Fitting a nanobody to the mixed surface of Slit_2346

The site on the UPF0225 protein Slit_2346, from Pseudomonadota, posed a problem of mixed chemistry. Aromatic and aliphatic side chains lay among acidic groups, arginines and exposed loop backbone, so a binder had to cover greasy surface without leaving buried polar atoms unpaired.

Target sequence: MKNQVTLCPCGSKKSFSACCAAYLDGSQIAATAEALMRSRYTAYAMLREDYLLATWHASARPASLGLAEDVPTKWLGLEVKRCEQQDADHAIVEFVARYKVGGRAYRLHEVSRFVRETGQWFYLDGDVG

Starting nanobody sequence: EVQLLESGGGLVQPGGSLRLSCAASGRTISDFRIGWFRQAPGKGREFVATINLSGRKAYYGDSVKGRFTISRDNSKNTAYLQMNSLRAEDTAVYYCAATPLFTGGYFEDKYYDYWGQGTQVTVSS

Folding the sequences together gives this model.
Amino acid sequence: MKNQVTLCPCGSKKSFSACCAAYLDGSQIAATAEALMRSRYTAYAMLREDYLLATWHASARPASLGLAEDVPTKWLGLEVKRCEQQDADHAIVEFVARYKVGGRAYRLHEVSRFVRETGQWFYLDGDVG
Amino acid sequence: EVQLLESGGGLVQPGGSLRLSCAASGRTISDFRIGWFRQAPGKGREFVATINLSGRKAYYGDSVKGRFTISRDNSKNTAYLQMNSLRAEDTAVYYCAATPLFTGGYFEDKYYDYWGQGTQVTVSS
Repeated sequence: MKNQVTLCPCGSKKSFSACCAAYLDGSQIAATAEALMRSRYTAYAMLREDYLLATWHASARPASLGLAEDVPTKWLGLEVKRCEQQDADHAIVEFVARYKVGGRAYRLHEVSRFVRETGQWFYLDGDVG
Repeated sequence: EVQLLESGGGLVQPGGSLRLSCAASGRTISDFRIGWFRQAPGKGREFVATINLSGRKAYYGDSVKGRFTISRDNSKNTAYLQMNSLRAEDTAVYYCAATPLFTGGYFEDKYYDYWGQGTQVTVSS
């Protein structure tokens, strides 16, 4: 398995170039909240703060994240549990992300809310737990 | 696991200063983002400040920006909150919190896994 193309960090089982690359380089806009959520996970794994801020709804967007300033989080995987389109402009994605810091493994379980404005999905906030 | 203990709270006059400490035990803070939150009577918990692992990047709530400074000394396993130009509205219980998570939720208490018991700060003439 040493010569495989690089799989997308988001766990889609596709190569990065066939999955999240087009979202991160701006040539495509995610058509669903799930596609956006997966691309945002990949952006965390690849330290693409610009993409994360650009896809954050302005009402909840942090001023910066400082991703490049820290010892890297090693993202270990993403499992999308469910996706629910609540109406044309609101959706949720429930996921578990696993990561490692300082030799210890952790998990993040979140039900994330997404809103669509002007044909584009944005991350709004989520319930952790 | 990491235990956090705040100290340095007390009674201070408006315009005064206090320095809070957050001493950690059980684990080194070098793997954690450290945050300070506060809760005034009858209010929800409010984000005050957060600092990344290296100590080179800090973020502040709008109500304290320019007056408070968060810092950390990983060799002493301790984080600090320097509070200057204190006002009556800064009266609250102040909590230190820690998380290994470095996503964009650093201003929300729900993303912090470990919490101290809090220290009271009272600003009164």

All structures and binding outcomes described here were computed by a predictive model, not measured. Numbering runs sequentially along each chain and follows no antibody scheme. Each round modified the best design so far, called the parent. Residues belong to the binder unless marked as the target's.

Round 1 combined p.Tyr59Asp, p.Pro100Trp and p.Leu101Pro, and predicted binding was greatly reduced. In the parent, Tyr59 of CDR2 hydrogen-bonded to target Ser64, while Pro100 and Leu101 of CDR3 covered target Tyr99, Val101, Tyr106 and Leu108. The variant could not be placed reliably, leaving no new contacts to interpret, although moving a proline may have distorted CDR3.

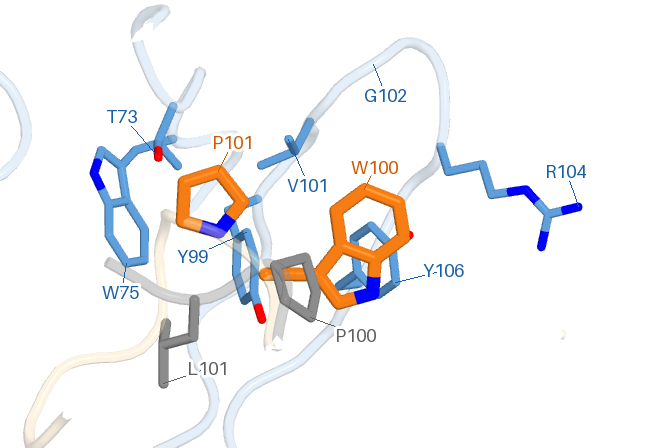
Substitutions p.Pro100Trp and p.Leu101Pro, overlaid on the parent's pose near target Tyr99, Val101 and Tyr106, with old side chains gray, new ones orange and target residues blue. These views use one predicted model apiece and draw its polar contacts as dashes; the text goes by what most predictions agree on, which may be fewer bonds.

Round 2, with p.Arg56Thr and p.Leu101Phe, scored below the parent. In CDR2, Arg56 had formed a salt bridge and a hydrogen bond with target Glu69, which the short, neutral threonine hardly reached. Phe101 kept target Tyr99 but exchanged target Leu108 for Trp75. Either change could have been responsible.

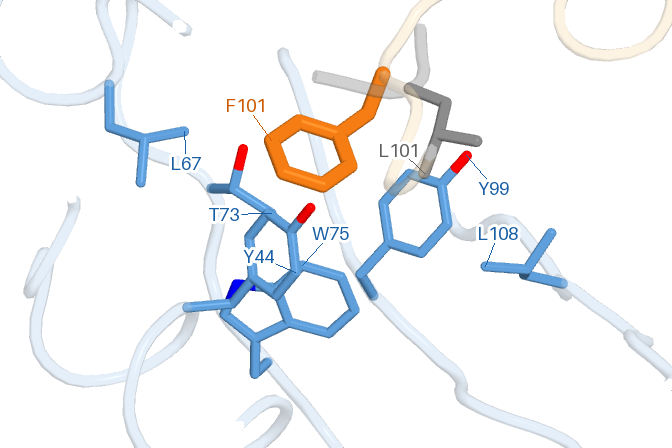
Substitution p.Leu101Phe among target Trp75, Tyr99 and Leu108.

Round 3 introduced p.Arg27Asp and p.Asn52Tyr, leaving predicted binding essentially unchanged. In CDR1, Asp27 replaced a like-charge approach to target Arg104 with a salt bridge, but gave up a hydrogen bond to target Tyr106. In CDR2, position 52 switched its hydrogen bond from target Asp70 to the backbone of target Leu65, and Arg56 lost its salt bridge. Gains and losses perhaps cancelled, and the parent was kept.

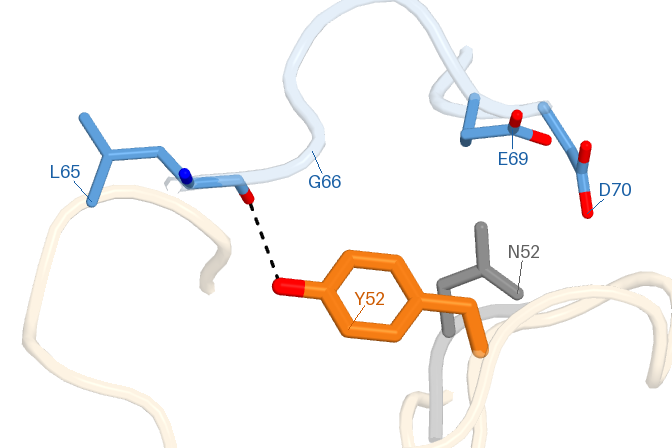
Substitution p.Asn52Tyr beside target Leu65 and Asp70.

Round 4 made p.Gly105Ser and p.Tyr106Phe in CDR3, and the variant was predicted to bind more tightly. Ser105 grazed target Trp56 and Pro62, where glycine had made no lasting contact. Tyr106 had rested on target Pro62 and bonded to the backbone of target Ser64, whereas phenylalanine, lacking the hydroxyl, lay against target Leu65. Nonpolar packing or a less flexible loop may have helped. Both substitutions were carried forward.

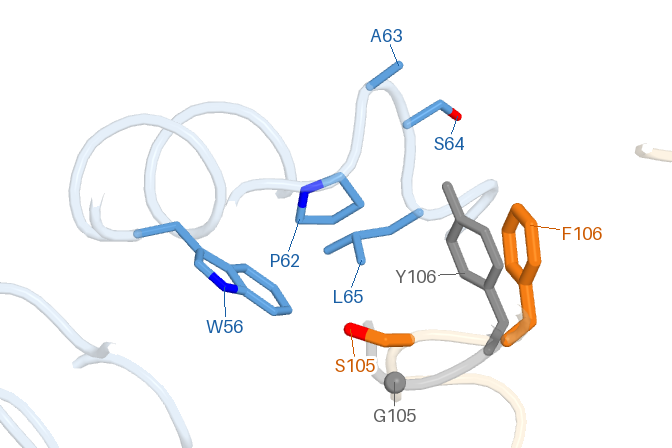
Substitutions p.Gly105Ser and p.Tyr106Phe near target Trp56, Pro62 and Leu65.

Round 5 paired p.Asn52His with p.Lys57Asn, a combination predicted to be harmful. Position 57 touched target Glu69 before and after. Histidine also settled there, abandoning asparagine's hydrogen bond to target Asp70, and neighbouring Leu53 lost its hold on that aspartate too. Loosening CDR2 from it was a plausible cause.

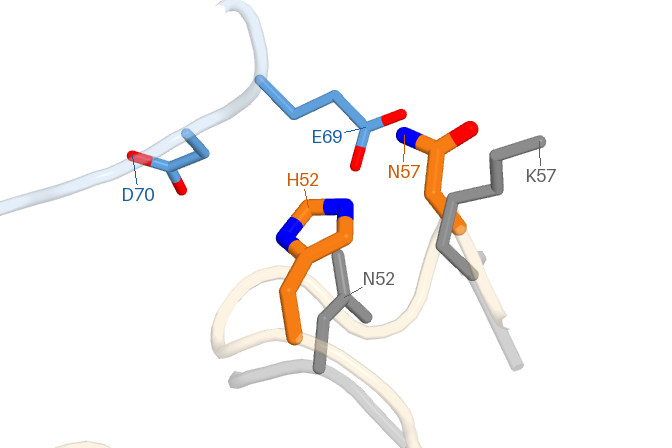
Substitutions p.Asn52His and p.Lys57Asn with target Glu69 and Asp70.

Round 6 brought p.Thr28Ser, p.Asn52Leu and p.Glu108Tyr, and scored far below the parent. Position 28 had no stable contact in either form, and Tyr108 only brushed target Ala60. Leu52 lay against target Gly66 and Asp70 without the former hydrogen bond, and the binder shifted, rearranging CDR2 around target Glu69. The contacts did not clearly explain so large a loss.

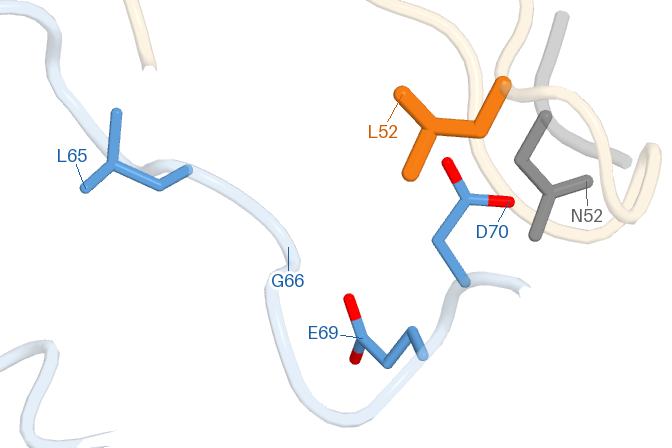
Substitution p.Asn52Leu beside target Gly66 and Asp70.

Round 7 tested p.Arg27Tyr, p.Tyr59Thr and p.Pro100Thr, and the variant was predicted to bind much more weakly. In the parent, Arg27 and Pro100 both met target Tyr106, while Tyr59 bonded to target Glu69. No dependable pose emerged, so the damage could not be traced to any one of the three loops.

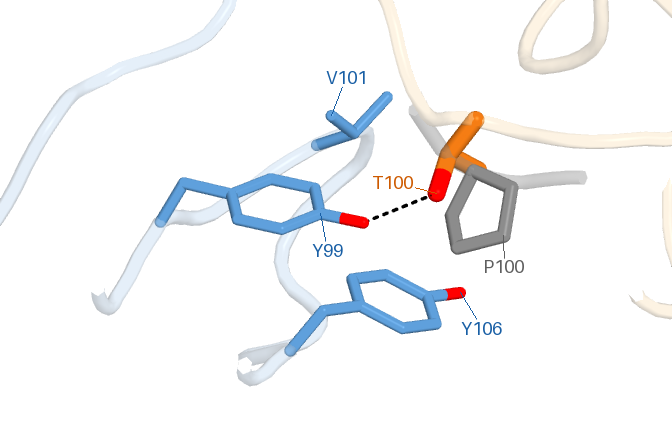
Substitution p.Pro100Thr with target Tyr99, Val101 and Tyr106.

Round 8 joined p.Asn52Leu and p.Phe102Val to the reversion p.Phe106Tyr, and predicted binding improved. Phe102 had leaned on the charged target Asp70, whereas valine, in a shifted pose, met target Trp75 and Tyr99, probably better company for a hydrocarbon. Tyr106 returned to target Pro62, and Ser54 gained hydrogen bonds to target Glu69 and Asp70. Leu52 touched the same residues as in round 6, suggesting that the accompanying substitutions decided the different outcomes. This variant became the parent.

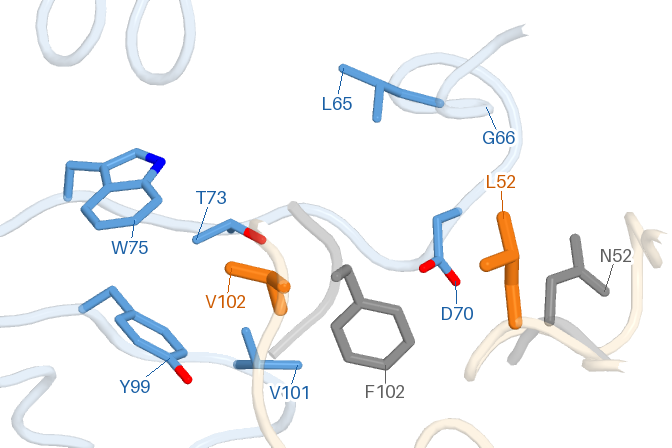
Substitutions p.Phe102Val and p.Asn52Leu among target Gly66, Asp70, Trp75 and Tyr99.

Round 9 applied p.Leu53Glu, p.Ser105Lys and p.Tyr106Phe, which together reduced predicted binding. Glu53 kept leucine's contacts but brought a negative charge close to target Asp70, a likely source of repulsion. Lys105 traded a hydrogen bond to the backbone of target Ala60 for contacts including a salt bridge to target Glu110, and Phe106 left target Pro62. The new ion pair evidently did not offset the costs.

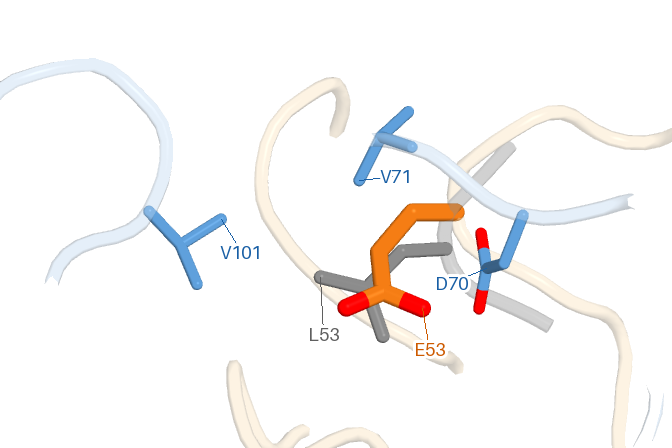
Substitution p.Leu53Glu near target Asp70, Val71 and Val101.

Round 10 comprised p.Asp31Met, p.Leu53Asp and p.Lys57Thr, and was predicted to be very harmful. Met31 reached target Val71 and Gly102 but forfeited a CDR1 salt bridge to target Arg104. Asp53 again set an acid beside target Asp70, and although Thr57 bonded to target Glu69, Ser54 lost its hydrogen bonds to that loop. Repulsion at position 53 fitted both this round and the previous one, though neither isolated it.

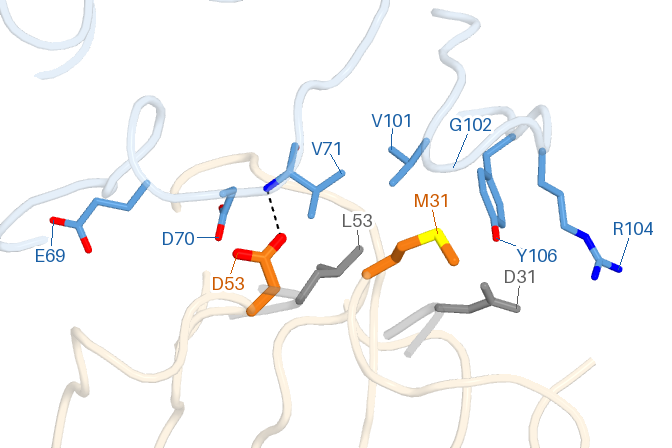
Substitutions p.Leu53Asp and p.Asp31Met with target Asp70, Val71, Gly102 and Arg104.

In round 11, p.Tyr59Lys, p.Pro100Val and p.Leu101Ile sharply reduced predicted binding. Val100 and Ile101 kept their predecessors' partners. Lys59 still bonded to target Ser64, but lacked the ring's packing there and the bond to the backbone of target Gly66. Leu52, Ser54 and Ser105 also lost contacts, hinting that the replaced residues had helped to position the loops.

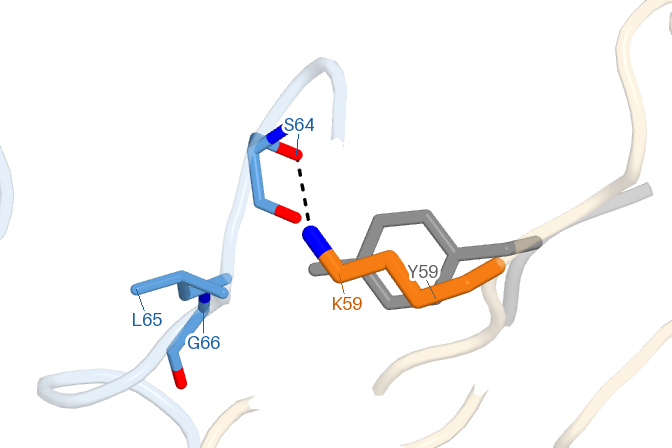
Substitution p.Tyr59Lys beside target Ser64, Leu65 and Gly66.

Round 12 combined p.Thr28Ser, p.Leu53Met and p.Gly104His, and scored above the parent. Ser28 made no lasting contact. The flexible, uncharged Met53 kept the backbone bond to target Asp70 and extended its packing from target Val71 to Asp70 and Val101. Where glycine had only skimmed the surface, His104 lay against target Leu108 and hydrogen-bonded to target Glu110. Arg33 also gained a salt bridge to target Asp70. Fuller coverage by either larger side chain may explain the gain, and all three substitutions were kept.

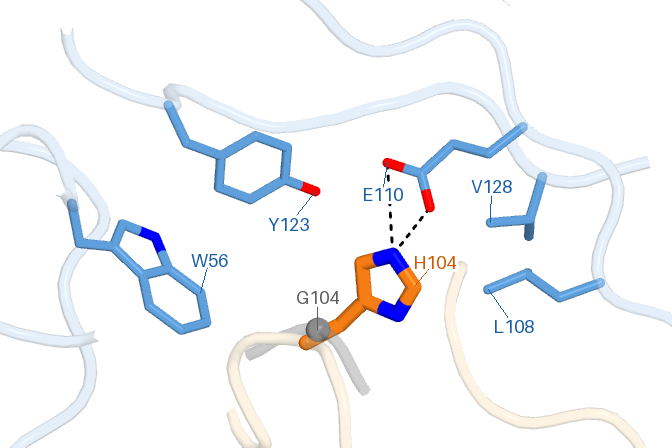
Substitution p.Gly104His near target Leu108 and Glu110.

After p.Ser30Arg, p.Asp31Gly and p.Tyr111Pro in round 13, predicted binding was about the same. Position 30 stayed marginal, and Gly31 largely withdrew from target Val101. In CDR3, Pro111 lost tyrosine's bond to the backbone of target Gly126 and most of its contact with target Val128. His104 moved onto that valine, perhaps compensating. The parent was retained.

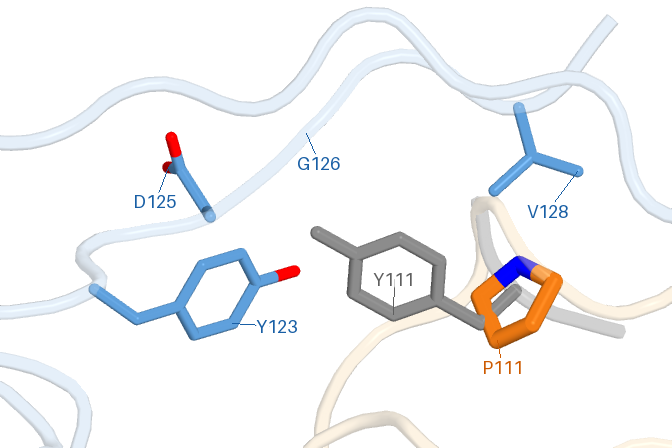
Substitution p.Tyr111Pro beside target Gly126 and Val128.

Round 14 paired p.Arg27Ile with p.Tyr111Thr, giving a variant predicted to bind far more weakly. Ile27 lost the hydrogen bond to target Tyr106 and scarcely reached target Arg104, while Thr111 had no stable partner. Asp31 and Met53 also came away from target Val101. Since losing Tyr111 had been tolerated in round 13, position 27 was the likelier cause, although threonine and proline need not behave alike.

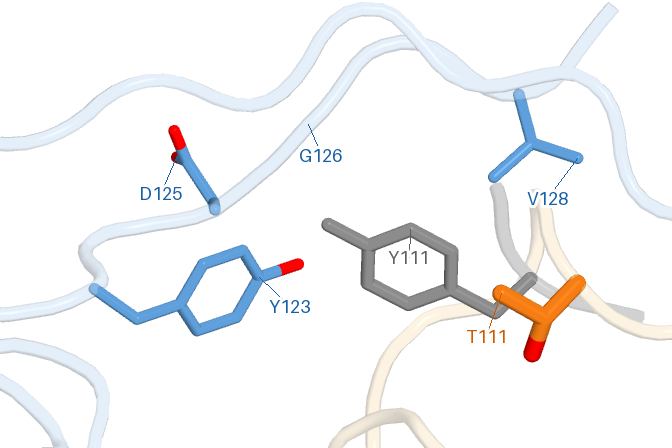
Substitution p.Tyr111Thr with target Tyr123, Gly126 and Val128.

Round 15 made p.Tyr59Asn, p.Pro100Ala and p.Ser105Thr, and scored below the parent. Ala100 still touched target Tyr106 and added a backbone bond to target Tyr99. The shorter Asn59, however, lost the bonds to target Ser64 and Gly66, and Thr105 exchanged its bond to target Ala60 for contact with target Pro62. These polar losses, along with the Arg33 salt bridge, probably outweighed the gains.

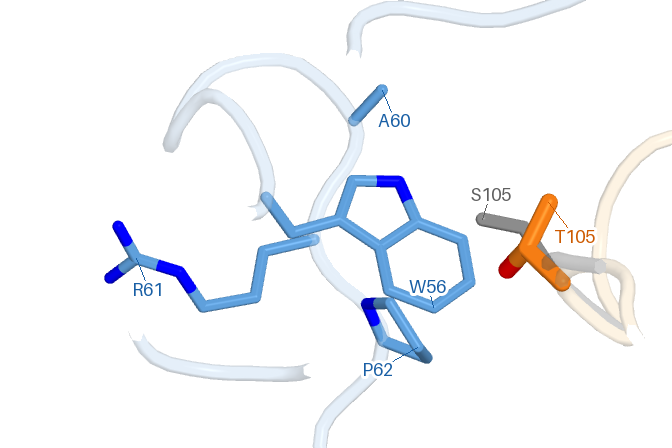
Substitution p.Ser105Thr near target Ala60 and Pro62.

The best design came from round 12 and was predicted to bind far more tightly than the start, with a confidently modelled interface. It carried p.Thr28Ser, p.Asn52Leu, p.Leu53Met, p.Phe102Val, p.Gly104His and p.Gly105Ser.

Final sequence: EVQLLESGGGLVQPGGSLRLSCAASGRSISDFRIGWFRQAPGKGREFVATILMSGRKAYYGDSVKGRFTISRDNSKNTAYLQMNSLRAEDTAVYYCAATPLVTHSYFEDKYYDYWGQGTQVTVSS

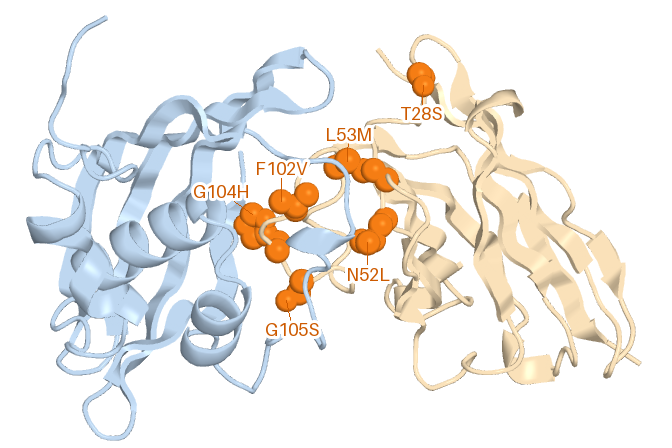
The final complex, with the target pale blue, the binder pale orange and side chains that differ from the start as orange spheres.

Overall, the predictions favored compact side chains at binder positions 100 to 103 against target Tyr44, Leu67, Trp75, Tyr99, Tyr106 and Leu108. Beside these, they favored hydrogen-bonding residues, with histidine at 104 facing target Glu110 and serine at 105 facing the backbone of target Ala60, followed by aromatic rings over target Pro62. Along the target loop from Ser64 to Val71, the preferred arrangement combined nonpolar Leu52 and Met53, hydrogen bonds from Ser54 and Tyr59, and a countercharge from Arg33.

The predictions disfavored variants with an acid at 53, isoleucine or tyrosine at 27, or a replacement for Leu101. They also disfavored replacing Tyr59 and Pro100, which only ever changed together. Because every round altered several residues, these preferences applied to combinations more securely than to any single substitution.